Reading a greasy helical site: swaps in a small binder against a zinc finger protein

How does a small protein hold on to a surface that is mostly oily but edged with charge? The target is a C2H2-type zinc finger protein from a Dehalococcoidia bacterium, and the sequence shown may be one domain of it. The site is largely helical. Leucines, alanines, valines, an isoleucine and two tryptophans offer a broad hydrophobic face, while lysines and an arginine sit among them and a short loop exposes polar backbone. A binder has to cover the oily part without burying unpaired charge, and still satisfy the polar edge.

Target: MFKCKECGKEFSDWHALGGHMRTHRAKRERSVALPTDEEQKKERLTQALGKLSELSPQEAWQIVVNWIMDVHHQLRLKDEIIQSYRLRLQDSEARVQAVQSELKKLQQTVEEGR

The starting binder is a 69-residue helical minibinder. Its first helix supplies most of the contacts, and its third helix adds more around the target's Trp61.

Starting binder: SSENDKRFIRLLIAFAIAVQELNDGEISDKEFREIKKELRENLDELYEDMDDEEGKSLIESFKNLIKSF

In silico complex, binder last:
Amino acid sequence: MFKCKECGKEFSDWHALGGHMRTHRAKRERSVALPTDEEQKKERLTQALGKLSELSPQEAWQIVVNWIMDVHHQLRLKDEIIQSYRLRLQDSEARVQAVQSELKKLQQTVEEGR
Amino acid sequence: SSENDKRFIRLLIAFAIAVQELNDGEISDKEFREIKKELRENLDELYEDMDDEEGKSLIESFKNLIKSF
């Protein structure tokens, strides 16, 4: 007996529960009513930007520049992290390919010696 | 504040929103380039209408910021 932790439905088969759990993931992705952290950040930004009209141009300029430079900095950090992971993945793939090449050579040697 | 000050702030808000939308993937690079072009055109018009040196200096700084993206 297998029970869905999301809705409490019970299934007699592990594969039936697995298929059912995929429907919860798809439904959650389509029907999430609560805003994500990114959506909440956008809402706060929009509200804060609306209040800029109450400030002098110099004050509004400084706030927007500070915000935009922070976004730009975060994007640069993300790019550096992605490049680091790309280099590590390339190294791992090269090592796997080297091992696979050695195994192929050994298999060929065994086949020919017989 | 003057109508020109309000014009400057509205353009600033439009740029900030466009940057957010680009960062989130909600608009394409092509769409962002079009928004930058419109902002530059509006800033040039505002520069001609602006009658104080501090305002003109802010407009030039804003144009330089847009150019960096």
């Amino acid at each position: 007996m297998f029970k869905c932790k999301e809705c409490g439905k019970e299934f007699s088969d592990w594969h039936a529960l697995g298929g059912h759990m995929r429907t919860h993931r798809a439904k959650r992705e389509r029907s999430v009513a609560l805003p994500t952290d990114e959506e909440q950040k956008k809402e706060r930004l929009t509200q804060a930007l609306g209040k800029l009209s109450e400030l002098s141009p110099q004050e509004a300029w400084q706030i927007v520049v500070n915000w935009i430079m922070d976004v730009h900095h975060q994007l640069r950090l993300k790019d550096e992290i992605i490049q680091s992971y790309r280099l590590r993945l390339q190294d791992s793939e090269a090592r796997v390919q080297a091992v696979q090449s050695e195994l192929k050579k050994l298999q060929q040697t065994v086949e020919e010696g017989r | 504040s003057s109508e020109n000050d309000k014009r400057f702030i509205r353009l600033l808000i439009a740029f900030a929103i466009a940057v957010q939308e680009l960062n989130d993937g909600e608009i394409s690079d092509k769409e962002f380039r079009e928004i930058k072009k419109e902002l530059r055109e509006n800033l040039d018009e505002l520069y001609e209408d602006m009658d104080d040196e501090e305002g003109k200096s802010l407009i030039e700084s804003f144009k330089n910021l847009i150019k960096s993206f």

The structures are computed models, and every change in binding is a prediction, not a measurement. Each variant below is compared with the baseline, meaning the best-ranked design so far.

Q: The first variant carries p.Ser2Arg, p.Ala16Gly and p.Phe62Leu. In the baseline, Ser2 has no lasting contact with the target, Ala16 sits against the target's Leu49, and Phe62 covers the target's Trp61. How does the set rank?

A: It ranks better and becomes the baseline. Arg2 now uses its side chain to hydrogen-bond to the backbone of the target's Ser53 and Leu55. Gly16 only grazes Trp67 and Ile68, and Leu62 still covers Trp61. The likeliest help is Arg2, a long polar side chain where serine reached nothing, but the three swaps arrive together and share the credit.

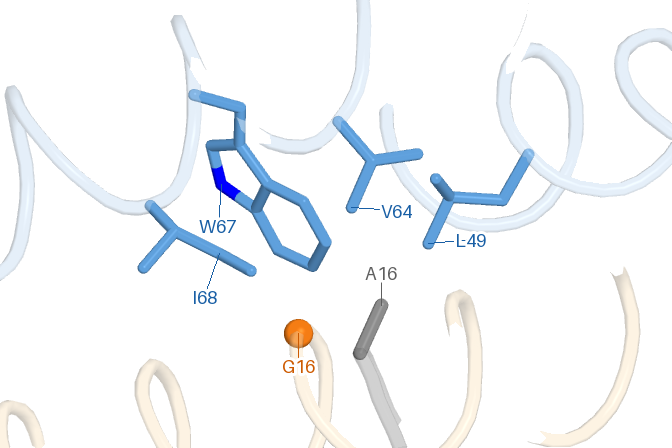
Close-up of p.Ala16Gly, with the old side chain in gray, the new one in orange and the target's Leu49, Val64, Trp67 and Ile68 in blue. In every panel, a dashed line is a polar contact in that particular model; a bond that most other predictions lack is treated as absent in the text.

Q: Next come p.Ile9Asp, p.Phe15Leu, p.Leu58Phe and p.Leu65Arg. Ile9 nestles against the target's Leu52, Pro57 and Ala60. Phe15 meets Ile68, Leu58 touches Pro57, Gln58 and Trp61, and Leu65 lies on Trp61. What happens?

A: The variant ranks far worse, and the baseline stays. The model gives no trustworthy placement for the new side chains, so their contacts can't be read. A plausible reason is that two charged residues, Asp9 and Arg65, replace hydrophobic ones in oily surroundings.

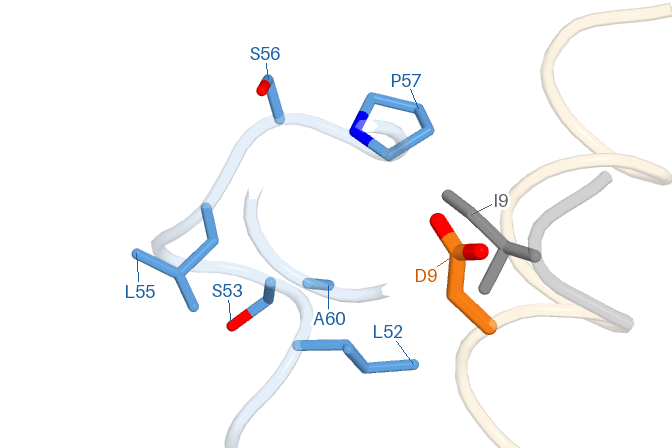
Close-up of p.Ile9Asp with the target's Leu52, Ser53, Leu55, Ser56, Pro57 and Ala60.

Q: Another variant combines p.Phe8Val, p.Ile9Tyr and p.Ile17Met. Phe8 covers the target's Pro57 and Trp61, Ile9 is in its place against Leu52, Pro57 and Ala60, and Ile17 lightly brushes Leu49 and Trp67. Better or worse?

A: It is computed to be strongly unfavorable, so the baseline is unchanged. Again the predicted pose is too uncertain to show what the new residues do. Size may matter here: valine offers less surface than phenylalanine, while tyrosine is bulkier than the isoleucine it replaces.

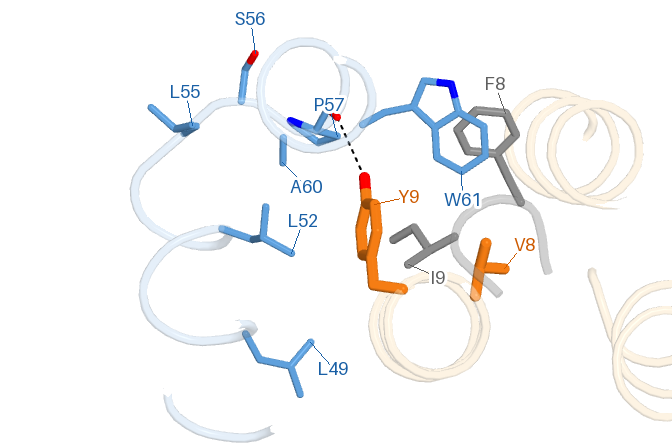
Close-up of p.Ile9Tyr and p.Phe8Val with the target's Leu49, Leu52, Leu55, Ser56, Pro57, Ala60 and Trp61.

Q: Consider p.Arg2Met, p.Ile9Leu, p.Leu22Arg and p.Phe69Met. Arg2 holds the backbone of the target's Ser53 and Leu55, and Ile9 fills the same spot as before. Leu22 just reaches Leu75, and Phe69 rests on Ile68 and His72. Where does this set land?

A: Far below the baseline, which carries on. No dependable pose emerges, so the loss can't be assigned to one swap. One likely contributor is Met2, whose side chain cannot replace arginine's hydrogen bonds.

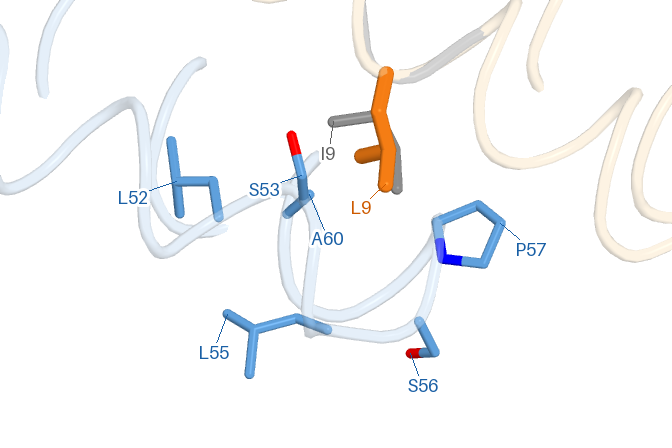
Close-up of p.Ile9Leu, the variant laid onto the earlier design's pose, with the target's Leu52, Ser53, Leu55, Ser56, Pro57 and Ala60.

Q: This variant has two swaps, p.Ala14Gln and p.Phe69Ile. Ala14 makes no lasting contact, while Phe69 touches the target's Ile68 and His72. Does the ranking move?

A: It ranks better, and this variant is the new baseline. Gln14 still finds no lasting partner, and Ile69 keeps His72 but gives up Ile68. Elsewhere, binder Ile17 now reaches the target's Leu45, while binder Glu54 no longer lies against Gln58. These contacts do not clearly explain the gain.

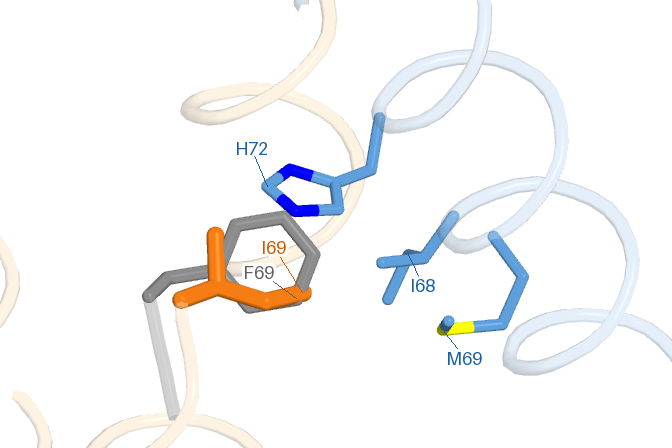
Close-up of p.Phe69Ile, the old binder laid onto the new pose, with the target's Ile68, Met69 and His72.

Q: Now p.Phe15Trp, p.Ile17Val and p.Asn23Gly are tried together. Phe15 meets the target's Ile68 and Ile17 meets Leu45. Asn23 sits on Val71 and hydrogen-bonds to Lys78 through both its side chain and its backbone. What is predicted?

A: A much worse ranking, with the baseline kept. Trp15 still covers Ile68, but Val17 only skims Trp67, and Gly23 has just faint contact with Leu75 and Lys78. Binder Leu22 also loses Leu75. Glycine has no side chain with which to replace asparagine's hydrogen bond, a probable part of the loss.

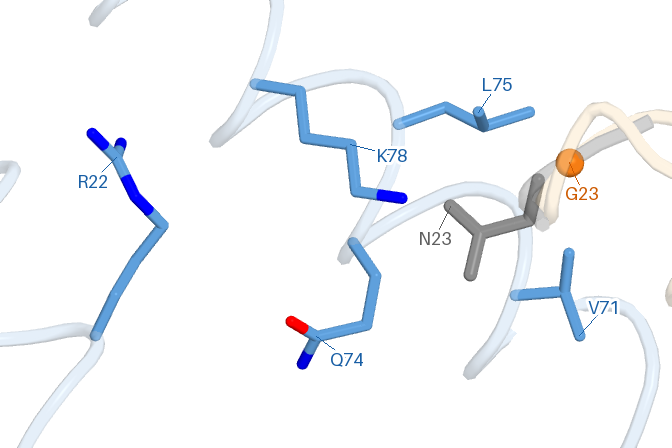
Close-up of p.Asn23Gly with the target's Arg22, Val71, Gln74, Leu75 and Lys78.

Q: What about p.Asp5Ser, p.Glu26Ala and p.Glu54Arg? Asp5 lies against the target's Pro57, Glu26 sits uncomfortably near the like-charged Glu38, and Glu54 hydrogen-bonds to Gln58.

A: The set ranks about the same, so the baseline remains. Ser5 still meets Pro57, Ala26 touches nothing lasting, and Arg54 lies against Gln58 without the hydrogen bond. Binder Glu21 gains a salt bridge to the target's Lys42, while Ile17 loses Leu45. Relief from the repulsion at Glu38 may be offset by the lost contacts.

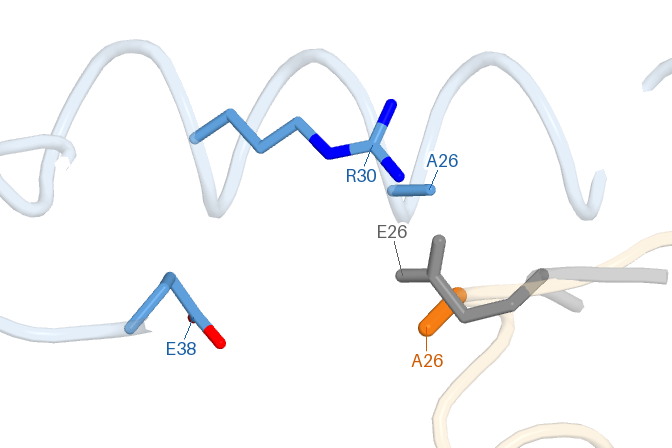
Close-up of p.Glu26Ala with the target's Ala26, Arg30 and Glu38.

Q: Three first-helix swaps follow: p.Ile9Ser, p.Ile13Met and p.Phe15Leu. Ile9 is against the target's Leu52, Pro57 and Ala60, Ile13 against Leu49 and Leu52, and Phe15 against Ile68. How does the variant fare?

A: It is computed to be far less favorable than the baseline, which stands. Here the contacts can be read. Ser9 has only slight contact with Leu52 and Ala60, whereas Met13 covers Leu45, Leu52 and Trp67, and Leu15 keeps Ile68. Binder Glu54 also lies against Gln58. Serine, small and polar, probably fills the oily spot poorly.

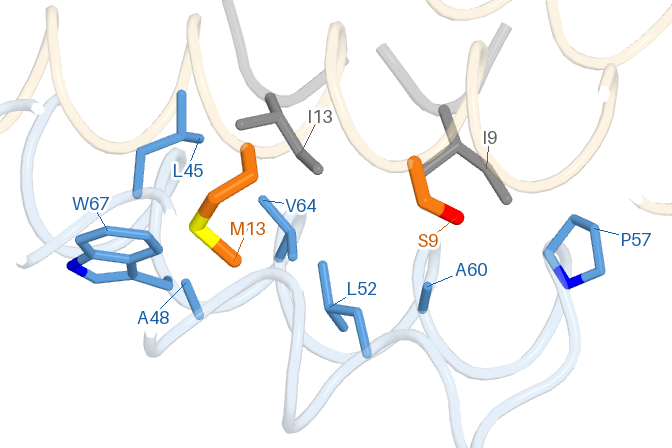
Close-up of p.Ile13Met and p.Ile9Ser with the target's Leu45, Ala48, Leu52, Pro57, Ala60, Val64 and Trp67.

Q: Suppose the baseline takes p.Asn23Leu and p.Glu26Lys. Asn23 touches the target's Val71 and hydrogen-bonds to Lys78 by side chain and backbone. Glu26 is near the target's Glu38, negative beside negative. Is the exchange favorable?

A: No, it ranks worse, and the baseline holds. Yet the contacts look richer: Leu23 covers Val71, Gln74, Leu75 and Lys78 and keeps the backbone hydrogen bond, Lys26 forms a salt bridge with Glu38, and binder Glu54 gains Gln58. Losing the side-chain hydrogen bond to Lys78 may outweigh the added coverage.

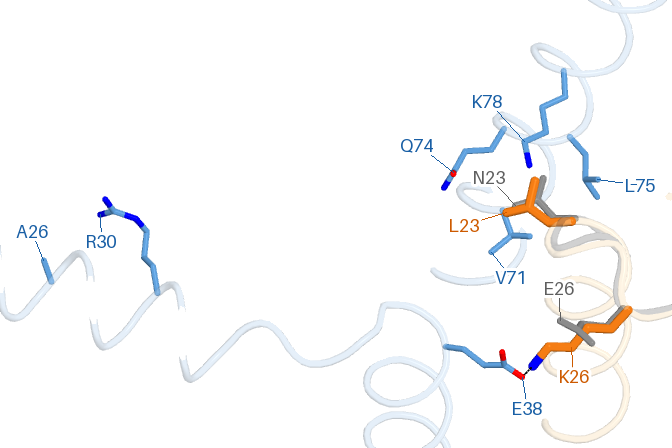
Close-up of p.Asn23Leu and p.Glu26Lys with the target's Ala26, Arg30, Glu38, Val71, Gln74, Leu75 and Lys78.

Q: The swaps p.Phe8Leu, p.Leu22Phe and p.Asp24Ser come next. Phe8 covers the target's Pro57 and Trp61, Leu22 lies on Leu75, and Asp24 makes a salt bridge with Lys41. What does the computation say?

A: Strongly unfavorable, leaving the baseline as it was. The new residues cannot be placed with confidence. Uncharged Ser24 cannot form the salt bridge to Lys41, which may contribute, though the other two swaps are not excluded.

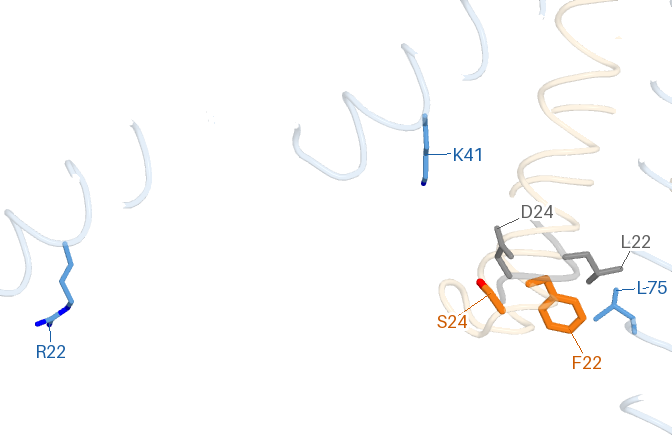
Close-up of p.Leu22Phe and p.Asp24Ser with the target's Arg22, Lys41 and Leu75.

Q: Here p.Ile17Phe, p.Val19Leu and p.Asp29Arg go in together. Ile17 meets the target's Leu45, Val19 lies on Ile68 and Val71, and Asp29 has no lasting contact. Which way does the ranking go?

A: Upward: it ranks better and is carried forward as the baseline. Phe17 spreads over the target's Arg44, Leu45, Ala48 and Trp67, and Leu19 covers Ile68, Val71, His72 and Leu75. Arg29 forms a salt bridge with Asp79. Binder Ile13 gains Ala48, Gln14 gains Leu45 and Glu21 gains Lys41, while Leu12 loses Ala60. Larger hydrophobic side chains at 17 and 19 probably help by covering more oily surface.

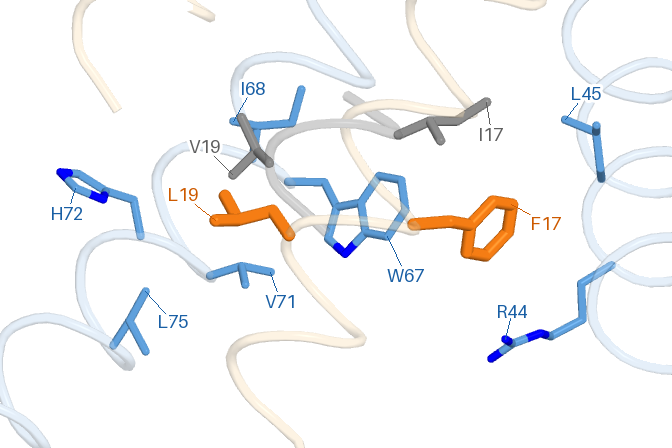
Close-up of p.Val19Leu and p.Ile17Phe with the target's Arg44, Leu45, Trp67, Ile68, Val71, His72 and Leu75.

Q: Can the helix take p.Gly16Val with p.Leu22Ile? Gly16 only grazes the target's Trp67 and Ile68, and Leu22 lies on Leu75.

A: The pair ranks worse, so the baseline is retained. Val16 does gain contact with Val64, Trp67 and Ile68, Ile22 keeps Leu75, and binder Leu12 regains Ala60. But Phe8 loses Trp61, Phe17 loses Trp67 and Leu19 loses His72. Extra bulk at 16 may disturb its neighbors' contacts.

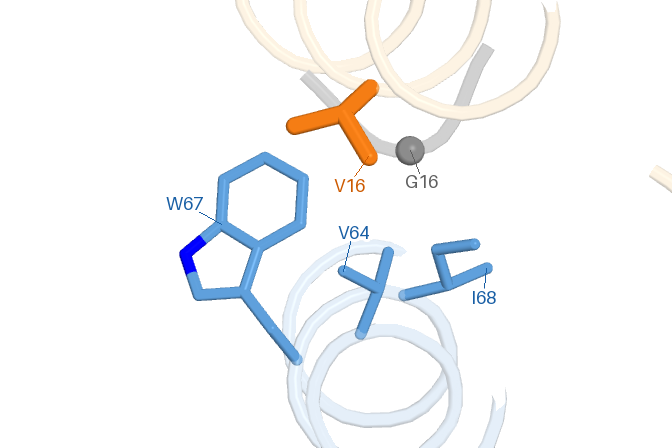
Close-up of p.Gly16Val with the target's Val64, Trp67 and Ile68.

Q: Now p.Leu12Lys, p.Phe17Asn and p.Glu21Val. Leu12 covers the target's Trp61 and Val64, Phe17 spans Arg44, Leu45, Ala48 and Trp67, and Glu21 both touches Lys41 and forms a salt bridge with it. What is the result?

A: The variant ranks far worse, and the baseline does not change. Its pose is too uncertain for new contacts to be described. The polarity is largely reversed, with charged or polar residues facing oily surface and an oily one facing a lysine, which plausibly accounts for the drop.

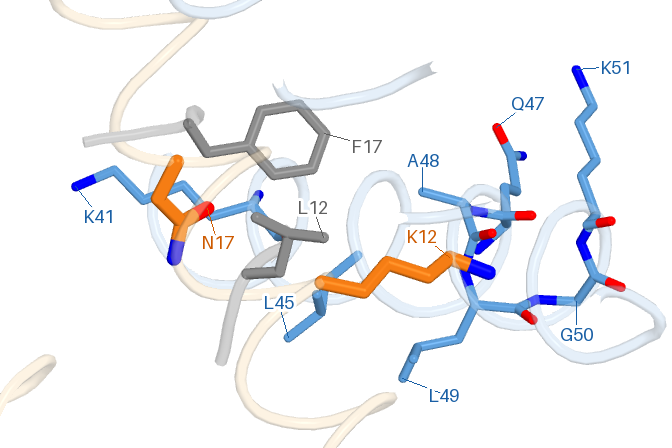
Close-up of p.Leu12Lys and p.Phe17Asn, the variant laid onto the earlier design's pose, with the target's Lys41, Leu45, Gln47, Ala48, Leu49, Gly50 and Lys51.

Q: Four swaps are combined: p.Lys6Met, p.Ile13Val, p.Arg29Asp and p.Ser61Met. Lys6 brushes the target's Leu49 and Ser53, and Ile13 touches Leu45, Ala48, Leu49 and Leu52. Arg29 pairs with Asp79, and Ser61 lies on Trp61. Does this help?

A: It is computed to be favorable, ranking better and replacing the baseline. Met6 rests on Ser53 and Met61 covers Trp61. Val13 keeps only Leu45, Asp29 has no lasting partner, and binder Glu21 loses its side-by-side contact with Lys41. Met61 may help by offering Trp61 more hydrophobic surface than serine, but no swap is isolated.

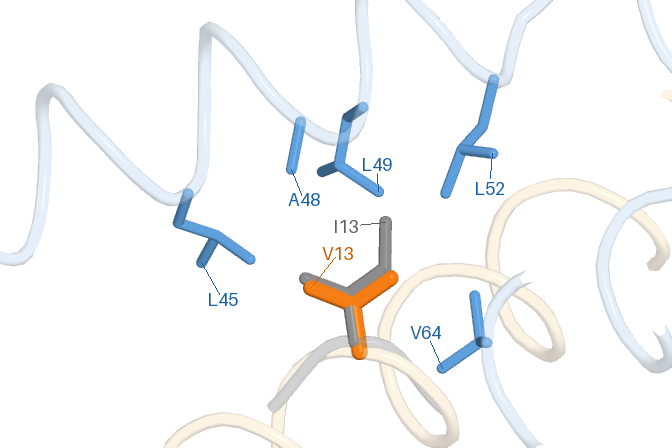
Close-up of p.Ile13Val with the target's Leu45, Ala48, Leu49, Leu52 and Val64.

Q: And p.Arg2Gln, p.Gly16Leu, p.Phe17Ile and p.Asn23Ile? Arg2 holds the backbone of the target's Ser53 and Leu55, Gly16 grazes Trp67 and Ile68, and Phe17 spans Arg44, Leu45, Ala48 and Trp67. Asn23 touches Val71 and Leu75, its side chain hydrogen-bonds to Gln74 and Lys78, and its backbone also bonds to Lys78.

A: This combination ranks far worse, and the baseline is kept. No reliable pose shows the new contacts. Ile23 cannot make asparagine's side-chain hydrogen bonds, one likely cost among several possible ones.

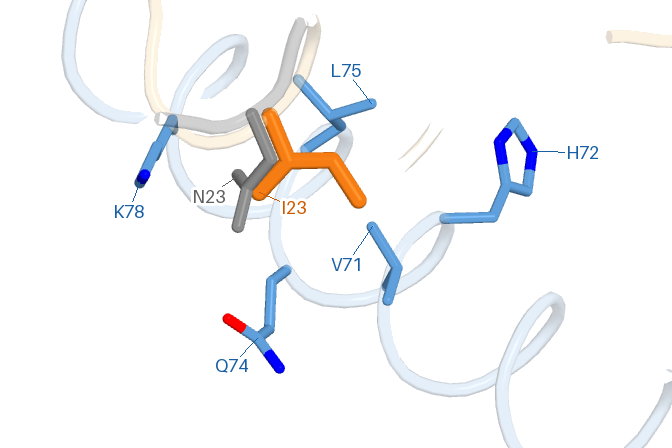
Close-up of p.Asn23Ile, the variant laid onto the earlier design's pose, with the target's Val71, His72, Gln74, Leu75 and Lys78.

Q: How does the baseline respond to p.Arg2Lys, p.Arg10Tyr, p.Met61Lys and p.Leu62Asn? Arg2 hydrogen-bonds to the backbone of the target's Ser53 and Leu55, Arg10 lies on Leu49, and Met61 and Leu62 both cover Trp61.

A: It ranks worse, and the baseline stays put. Lys2 merely skims Ser53 and Leu55, Tyr10 covers Leu45 and Leu49, Lys61 hardly meets Trp61, and Asn62 hydrogen-bonds to it. Binder Phe8 and Ile9 lose Pro57 and Leu12 loses Trp61, though Ile9 gains Trp61, Val13 gains Val64 and Asn23 gains contact with Lys78. Less hydrophobic cover from positions 61 and 62 is a likely cause.

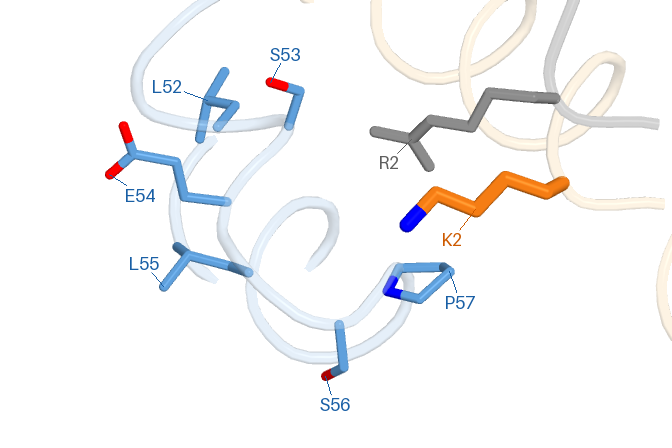
Close-up of p.Arg2Lys with the target's Leu52, Ser53, Glu54, Leu55, Ser56 and Pro57.

Q: The last variant pairs p.Glu34Gln with p.Lys67Arg. Neither Glu34 nor Lys67 has a lasting contact with the target. Does anything shift?

A: The ranking is essentially level, so the baseline is not replaced. Gln34 and Arg67 also stay clear of the target, which fits the flat result.

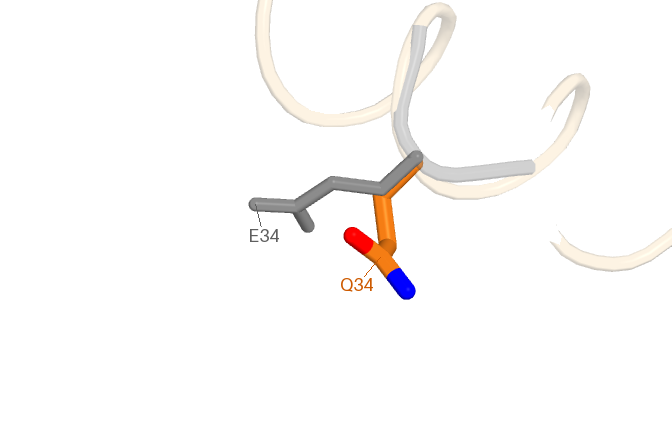
Close-up of p.Glu34Gln, where no target residue is close enough to be drawn.

The overall best is therefore the variant that brought in Met6, Val13, Asp29 and Met61. It is predicted to rank far better than the starting binder, with a confidently modelled interface.

Final binder: SRENDMRFIRLLVQFGFALQELNDGEISDKEFREIKKELRENLDELYEDMDDEEGKSLIEMLKNLIKSI

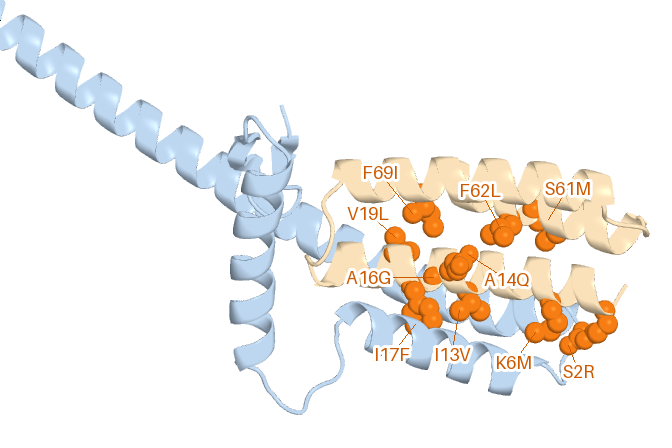
The whole final complex, with the target in pale blue, the binder in pale orange and the side chains that differ from the start as orange spheres.

What does this target want? The predictions favor a hydrophobic stripe along the binder's first helix. Phe8 and Ile9 cover the target's Leu52, Pro57, Ala60 and Trp61, and no replacement tried at either position ranks well, though each came with other swaps. Leu12, Phe17 and Leu19 extend the stripe toward Leu45, Trp67 and Leu75. On the third helix, Leu58, Met61, Leu62 and Leu65 gather around Trp61, so hydrophobic side chains look suitable there.

Polar residues matter at the edges. Arg2 suits the exposed backbone at Ser53 and Leu55; methionine, glutamine and lysine all appear in lower-ranked sets. Asn23 serves Gln74 and Lys78, and glycine, leucine and isoleucine fare no better. Glu21 suits the positive Lys41 and Arg44. Gly16 is best left small, since valine and leucine both come with losses.

The predictions advise against placing charge in the oily stripe, or trading Asn23's hydrogen bonds for extra grease. Positions 34 and 67, away from the target, appear tolerant. Because the swaps were nearly always grouped, these are leanings to test one at a time, not settled rules.